The target is a metallophosphoesterase family protein from Clostridium.

Target sequence: MRIAVVDSLKRENNSPNMKGLAQIASGMESDVCIFGHYHLFMDEEVNGKRFICPSSAGMPFNGDPRAQYIILDIFEGNITTSRQYVEYDRLKLVEDFEKNGYFQKNRNWSMNMVTTILTAHNYIDTQNLRK

Starting minibinder sequence: GFFWKDEDDEHIAFFFSLWGDDGDNEEQKEATEFLDKLIKKQKGKHYRIIVLSLDFLADDLTDPLASEIYKEAIEKARDKKIIVIGMIGFLRRR

A model of the two together, with the target as the first chain:
């Protein structure tokens, strides 16, 4: 069993779905792909290939603003995923964001990022991708 | 990245940046190779791996979150075979 770790799966178009995963799986050399940048949890099997995303520690999109990650338990070719949630000081994170000048650089984008961090709802993709 | 091991080489906390565009894929290769070597080296062991995607805004914004995640990882490392894989930062690639 071989496990690949990659930053993102957005080669085909931003959001993985069952058709997009099947296309990636057909070209995939590994048996398991752990990926990020999706901001949601995934543990799916498509055509004998397994896709695992740990959600997001700093910017989840599932409505729960706690830091999110996973634990993998690996034994004799079996992988089990377990979701984990951790409280942290999000207000201090937002204060540091303001302190470092992000609102002066781009106020609307900065407001969208802060709102996303505090609510765990995605406010960055719909406004920033359109122009 | 950085990592921590105990004296028995049984508990591994390994934390490194994987975030990047095509120009940074060497870190993704290193993470993949590290995990592959670790699993092959200790075939038949039960591994417990913490996998997280930080997706942080900037390096200087990570301290509150990193402190809690690091504390969590140390507490879980007593369960043996804990490895940490981290992907860091969207705004502050250096």
């Amino acid at each position: 069993m071989r496990i690949a770790v990659v930053d993102s799966l957005k080669r085909e178009n931003n959001s993985p779905n069952m058709k997009g995963l099947a296309q990636i799986a057909s070209g995939m050399e590994s048996d398991v792909c752990i990926f990020g940048h999706y901001h949601l949890f995934m543990d799916e099997e498509v055509n004998g290939k397994r896709f695992i995303c740990p959600s997001s520690a700093g910017m989840p999109f599932n409505g729960d603003p706690r830091a999110q990650y996973i634990i993998l338990d690996i034994f004799e070719g079996n992988i089990t995923t377990s979701r984990q949630y951790v409280e942290y000081d999000r207000l201090k994170l937002v204060e540091d964001f303001e302190k470092n000048g992000y609102f002066q650089k781009n106020r609307n984008w900065s407001m969208n990022m802060v709102t996303t961090i505090l609510t765990a709802h995605n406010y960055i993709d719909t406004q920033n991708l359109r122009k | 990245g950085f990592f921590w091991k105990d004296e028995d080489d049984e508990h591994i906390a390994f934390f490194f940046s994987l975030w990047g565009d095509d120009g940074d894929n060497e870190e993704q290769k290193e993470a993949t190779e590290f995990l592959d070597k670790l699993i092959k080296k200790q075939k038949g062991k039960h591994y417990r791996i913490i996998v997280l995607s930080l997706d942080f805004l900037a390096d200087d914004l990570t301290d509150p979150l990193a402190s809690e995640i690091y504390k969590e990882a140390i507490e879980k490392a007593r369960d043996k075979k804990i490895i940490v894989i981290g992907m860091i930062g969207f705004l502050r690639r250096r």

All structures and binding effects described here were predicted by computation, and none was measured.

The first variant combined L18Y, I49L and A58Y, and it ranked about level with the starting design. On the binder's first strand, Leu49 kept the backbone hydrogen bond to target Leu72 and packed against that residue as well as Ile74. In the loops, Tyr18 reached target His37, while Tyr58 lay against target Tyr102 as alanine had. Binder Leu61 lost its contacts with a target helix, which may have offset these gains. The starting sequence remained the working design.

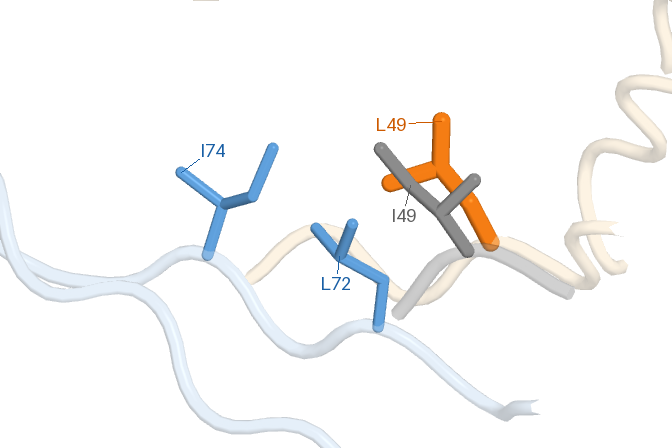
The I49L mutation beside target Leu72 and Ile74, with the old side chain in gray, the new one in orange and target residues in blue. Dashes in these pictures mark polar contacts in a single prediction; the text counts only contacts that most of the models share.

With I49A and L65F, computed binding was essentially unchanged, and neither mutation was kept. Ala49 no longer reached target Ile74 but retained the bond to Leu72, which uses only main-chain atoms. In the binder's second helix, Leu65 had packed against target Ala57 and Tyr88, whereas the bulkier phenylalanine found no stable partner.

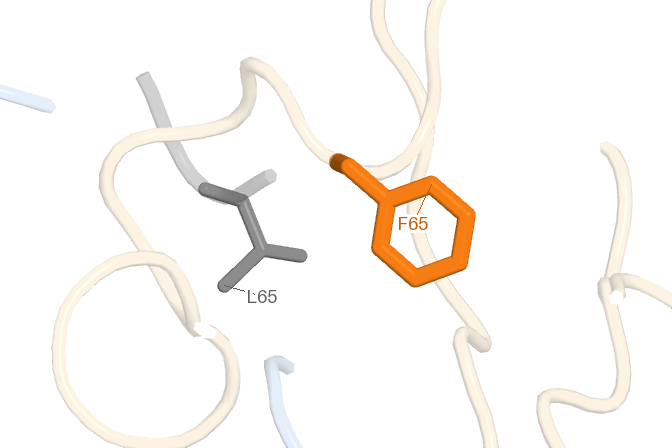
The L65F mutation, with the old binder laid onto the new pose and no target residue near enough to draw.

The pair D36N and Y47F was predicted to improve binding. In the binder's first helix, Asp36 had only grazed target Arg2, but Asn36 packed against Ile3 and hydrogen-bonded to its backbone, perhaps because an amide can donate a hydrogen bond and a carboxylate cannot. Binder Phe47 kept the backbone bond to target Ile74 and added nonpolar packing against it. Either mutation could have been responsible, and both entered the working design.

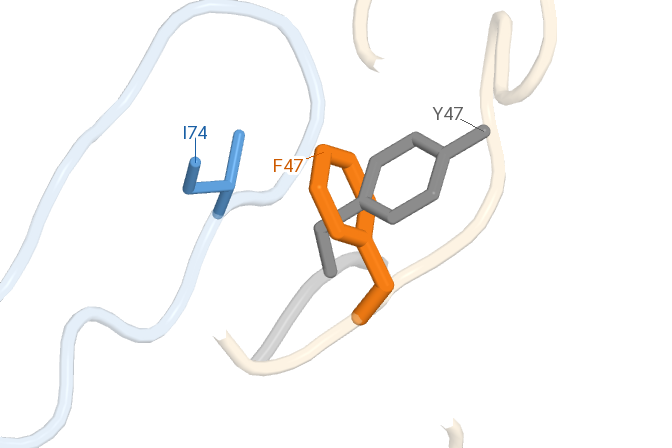
The Y47F mutation beside target Ile74.

Introducing L18F and R93V made no appreciable difference to the ranking. Binder Phe18 touched target Val5 in addition to Asp7. Val93, replacing an arginine with no lasting contact, packed against target Tyr102, Lys105 and Trp109. These extra loop contacts brought no evident benefit, and the variant was set aside.

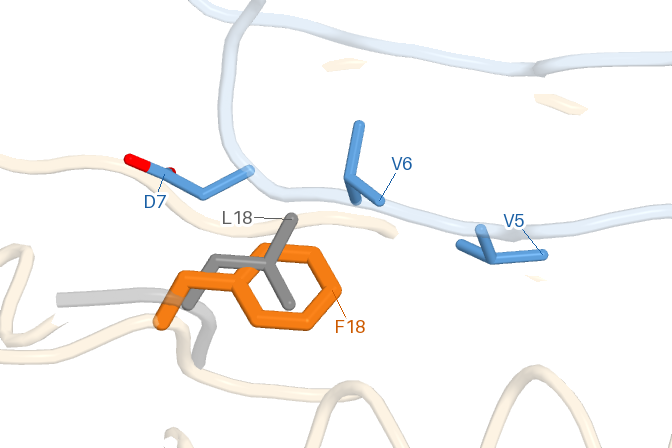
The L18F mutation with target Val5, Val6 and Asp7.

When E72D and R94N were made together, the modelled interface improved. In the binder's second helix, the shorter Asp72 still packed against target Val86 and also hydrogen-bonded to Tyr69. At the end of the binder, Asn94 brushed target Asn100, where arginine had made no steady contact. Elsewhere, binder Leu57 settled against target Ala57 and Gly58, and binder Ile49 against target Leu72. The gain may have been spread over these changes, and both mutations were carried forward.

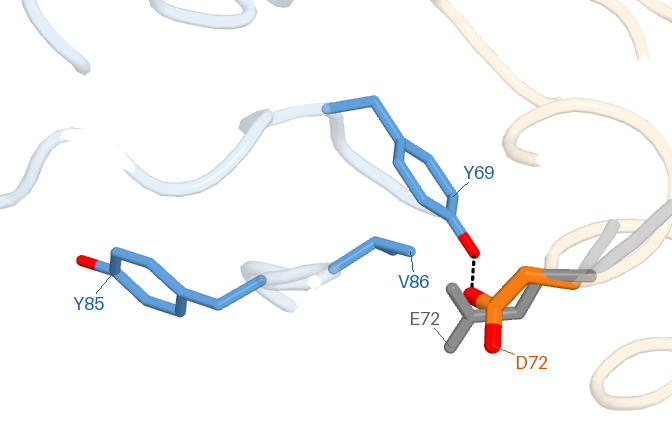
The E72D mutation with target Tyr69, Tyr85 and Val86.

A variant carrying R48K and L91Y ranked much like the working design and was not adopted. On the binder's first strand, Lys48 preserved the positive charge, the salt bridge to target Asp73 and the packing against Ile71. Binder Tyr91 lost the contacts that leucine had made with target Phe97 and Tyr102, apparently at little cost.

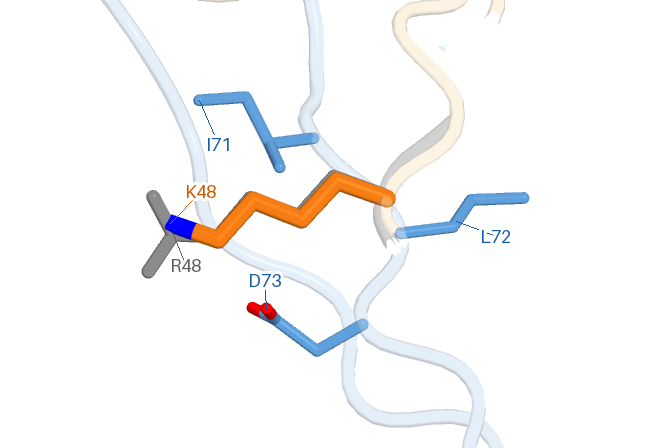
The R48K mutation with target Ile71, Leu72 and Asp73.

After L54Y and A73M, computed binding stayed about where it was. Binder loop residue 54 exchanged a backbone hydrogen bond to target Gly58 for packing against Ala57. In the second helix, Met73 still touched target Tyr69 but lacked alanine's backbone bond to it. New hydrogen bonds from binder Asp55 to target His37 and from binder Asp60 to target Tyr102 may have compensated. Neither mutation was retained.

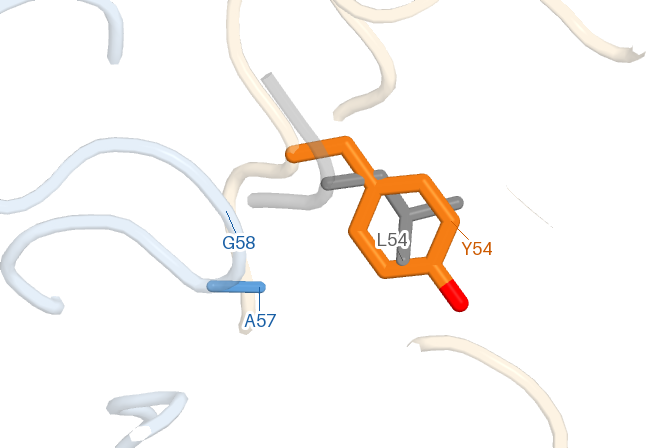
The L54Y mutation beside target Ala57 and Gly58.

The mutations F47M and D72E left the modelled interface about as good as before, so the working design stood. Binder Met47 kept only the backbone bond to target Ile74, and Glu72 lost the hydrogen bond to target Tyr69. Both changes removed contacts gained in earlier improvements. Either those contacts mattered little, or a new salt bridge between binder Glu33 and target Arg2 made up for them.

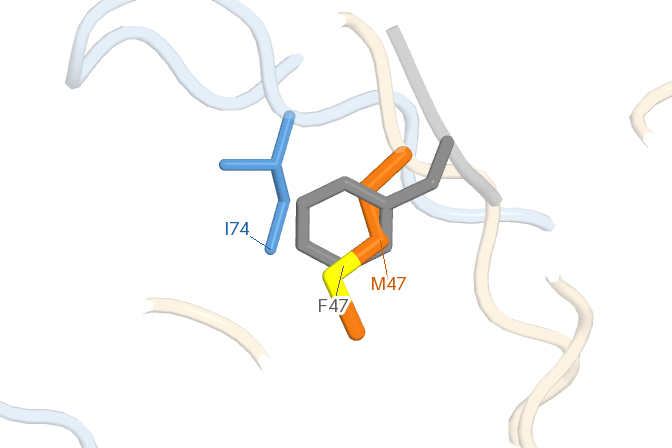
The F47M mutation beside target Ile74.

Together, D72G and R92E were predicted to impair binding and were discarded. Binder Gly72 gave up both the hydrogen bond to target Tyr69 and the packing against Val86, and glycine also tends to destabilize helices. Binder Glu92 formed a salt bridge with target Lys105 in place of a backbone bond to Tyr102. The new charge pair seemingly could not repay the losses, which included binder Leu57's contacts with target Ala57 and Gly58.

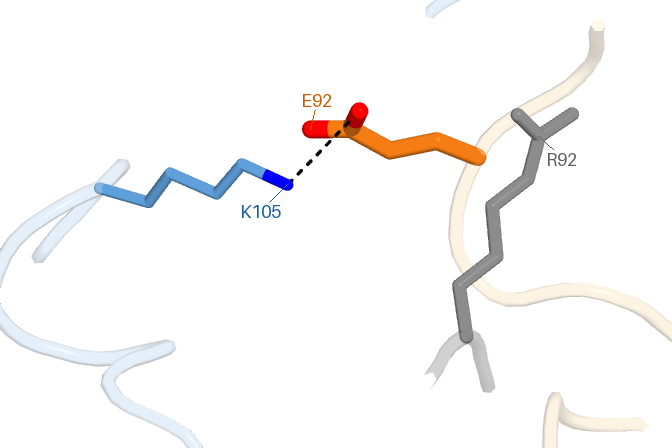
The R92E mutation near target Lys105, with the old binder laid onto the new pose.

The next variant, R48L with I85T, ranked about the same as the working design and was not kept. Binder Leu48 could not form a salt bridge but still packed against target Ile71 and Asp73. On the second strand, the smaller, polar Thr85 lost contact with target Val5. The binder also shifted, bringing its Ile39 against target Met1, Gly77 and Ile79, which may have masked the cost of either loss.

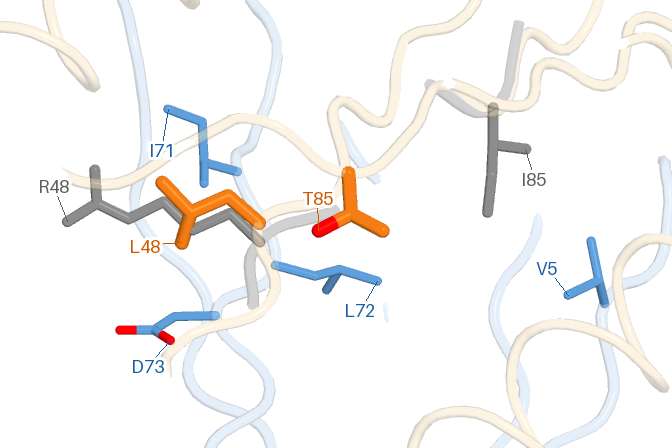
The R48L and I85T mutations with target Val5, Ile71, Leu72 and Asp73.

Pairing R48K with I50V had little effect on computed binding, and the working design was unchanged. This time binder Lys48 touched only target Ile71, with no salt bridge to Asp73. The shorter Val50 stayed against target Tyr69 but no longer reached Ile71. Like the leucine variant, this suggested that the salt bridge from position 48 was dispensable.

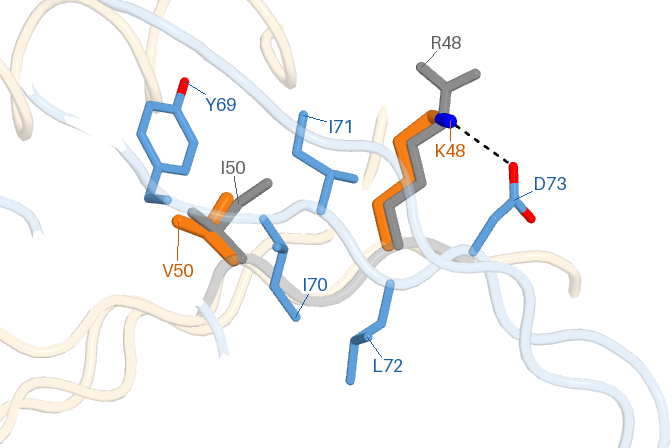
The R48K and I50V mutations with the target strand from Tyr69 to Asp73.

With F56V and I69E, the modelled interface deteriorated, and the variant was dropped. Binder Phe56 had reached from its loop to target Met59 and Met113, whereas valine merely grazed Gly58. In the second helix, Ile69 had packed against target Ala67 and Tyr69, a largely nonpolar surface on which glutamate found no hold. The binder shifted as well. Lost hydrophobic packing was the likely cause, though the two mutations could not be separated.

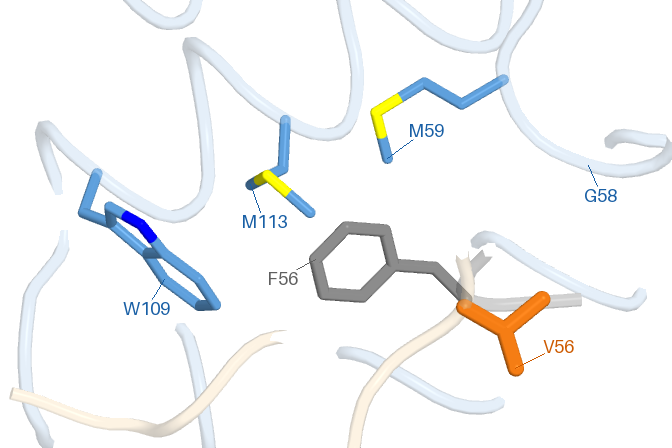
The F56V mutation with target Gly58, Met59, Trp109 and Met113.

The combination of W19Y and L57M was predicted to leave binding much as it was, and neither was adopted. Binder residue 19 only skimmed target Asp7 with either ring. Binder Leu57 had packed against target Ala57, Gly58 and Tyr88, while the more flexible methionine kept just a light contact with Ala57. The contacts did not explain why this loss was tolerated.

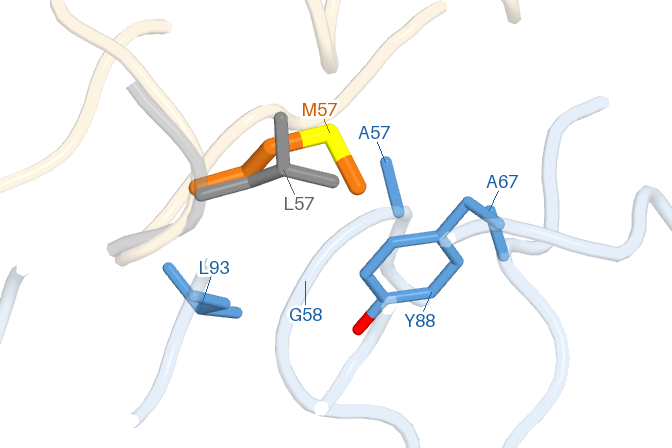
The L57M mutation with target Ala57, Gly58, Ala67, Tyr88 and Leu93.

When L18I, K76Y and R92K were introduced, computed binding went down. Binder Ile18 drew back from target Asp7, and Lys92 lost arginine's backbone bond to target Tyr102. In the second helix, Lys76 had hydrogen-bonded to target Gln84, but the stiffer tyrosine only brushed Tyr69. Binder Phe56 also came away from target Met59 and Met113. Any of these losses could have contributed, and all three mutations were rejected.

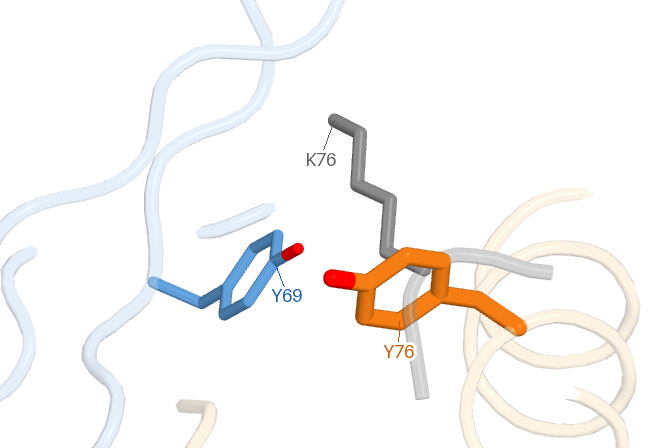
The K76Y mutation near target Tyr69, with the old binder laid onto the new pose.

A variant with N25E, S53N and L91Y ranked better and became the working design. Binder residue 25, in the first helix, had no stable target contact before or after. Asn53 kept serine's backbone bond to target Ala57, and Tyr91, unlike in its earlier appearance, preserved the packing against target Phe97 and Tyr102. Some contacts elsewhere were lost, so the contacts offered no explanation for the gain.

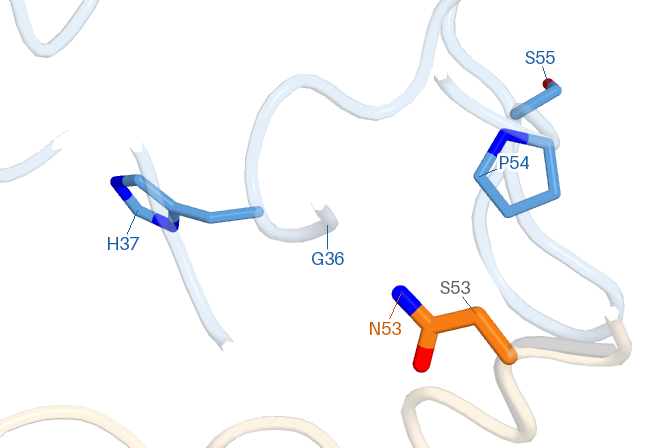
The S53N mutation with target Gly36, His37, Pro54 and Ser55.

The mutations L61I and I69V were predicted to impair binding and were not kept. Binder Ile61 packed against target Leu93, Asp96 and Phe97, which the working design's leucine did not engage. However, Ile69 had touched target Ala67, Tyr69, Val86 and Tyr88, and valine, one carbon smaller, retained only Tyr69. The binder shifted, and its Phe56 again left target Met59 and Met113. The new loop packing seemed a poor exchange for these losses.

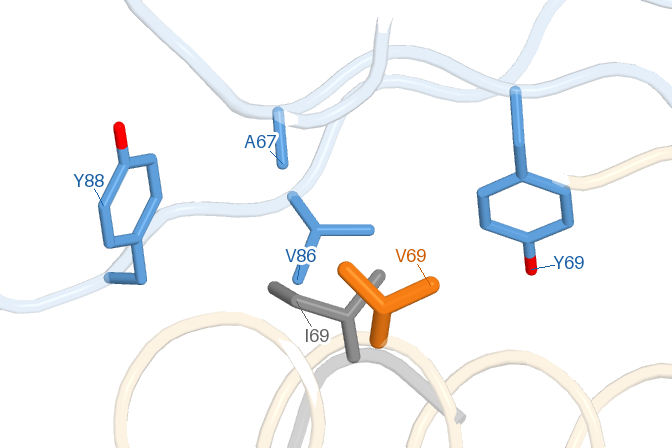
The I69V mutation with target Ala67, Tyr69, Val86 and Tyr88.

The best design overall carried N25E, D36N, Y47F, S53N, E72D, L91Y and R94N. It ranked far better than the start, and its interface was predicted with confidence.

Final sequence: GFFWKDEDDEHIAFFFSLWGDDGDEEEQKEATEFLNKLIKKQKGKHFRIIVLNLDFLADDLTDPLASEIYKDAIEKARDKKIIVIGMIGFYRRN

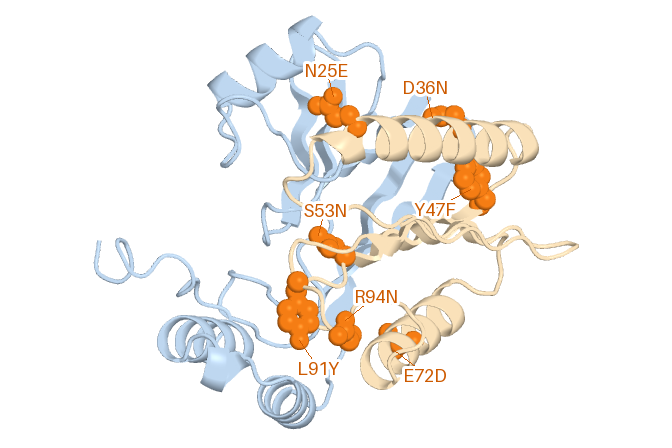
The whole final complex, with the target in pale blue, the binder in pale orange and side chains that differ from the start as orange spheres.

Against this target, the predictions favored a binder strand whose residues 47, 49 and 51 paired through the backbone with target Ile74, Leu72 and Ile70, while residue 53 bonded to target Ala57. Nonpolar side chains suited the three paired positions, although 47 to 50 tolerated substitutions and 48 did not appear to need a charge. Beyond the strand, the predictions favored a large hydrophobic residue such as phenylalanine at binder position 56, against target Met59 and Met113, and isoleucine at 69, against target Ala67, Tyr69, Val86 and Tyr88.

The best design also placed binder Asn36, Asp72 and Lys76 where they could hydrogen-bond to target Ile3, Tyr69 and Gln84, respectively, and set binder Tyr91 and the Arg92 backbone against target Tyr102. The changes to avoid, inferred in each case from combined mutations, were a small residue at binder position 56, a smaller or charged one at 69, glycine at 72, tyrosine at 76 and replacement of Arg92. Extra loop contacts alone did not reliably raise predicted binding.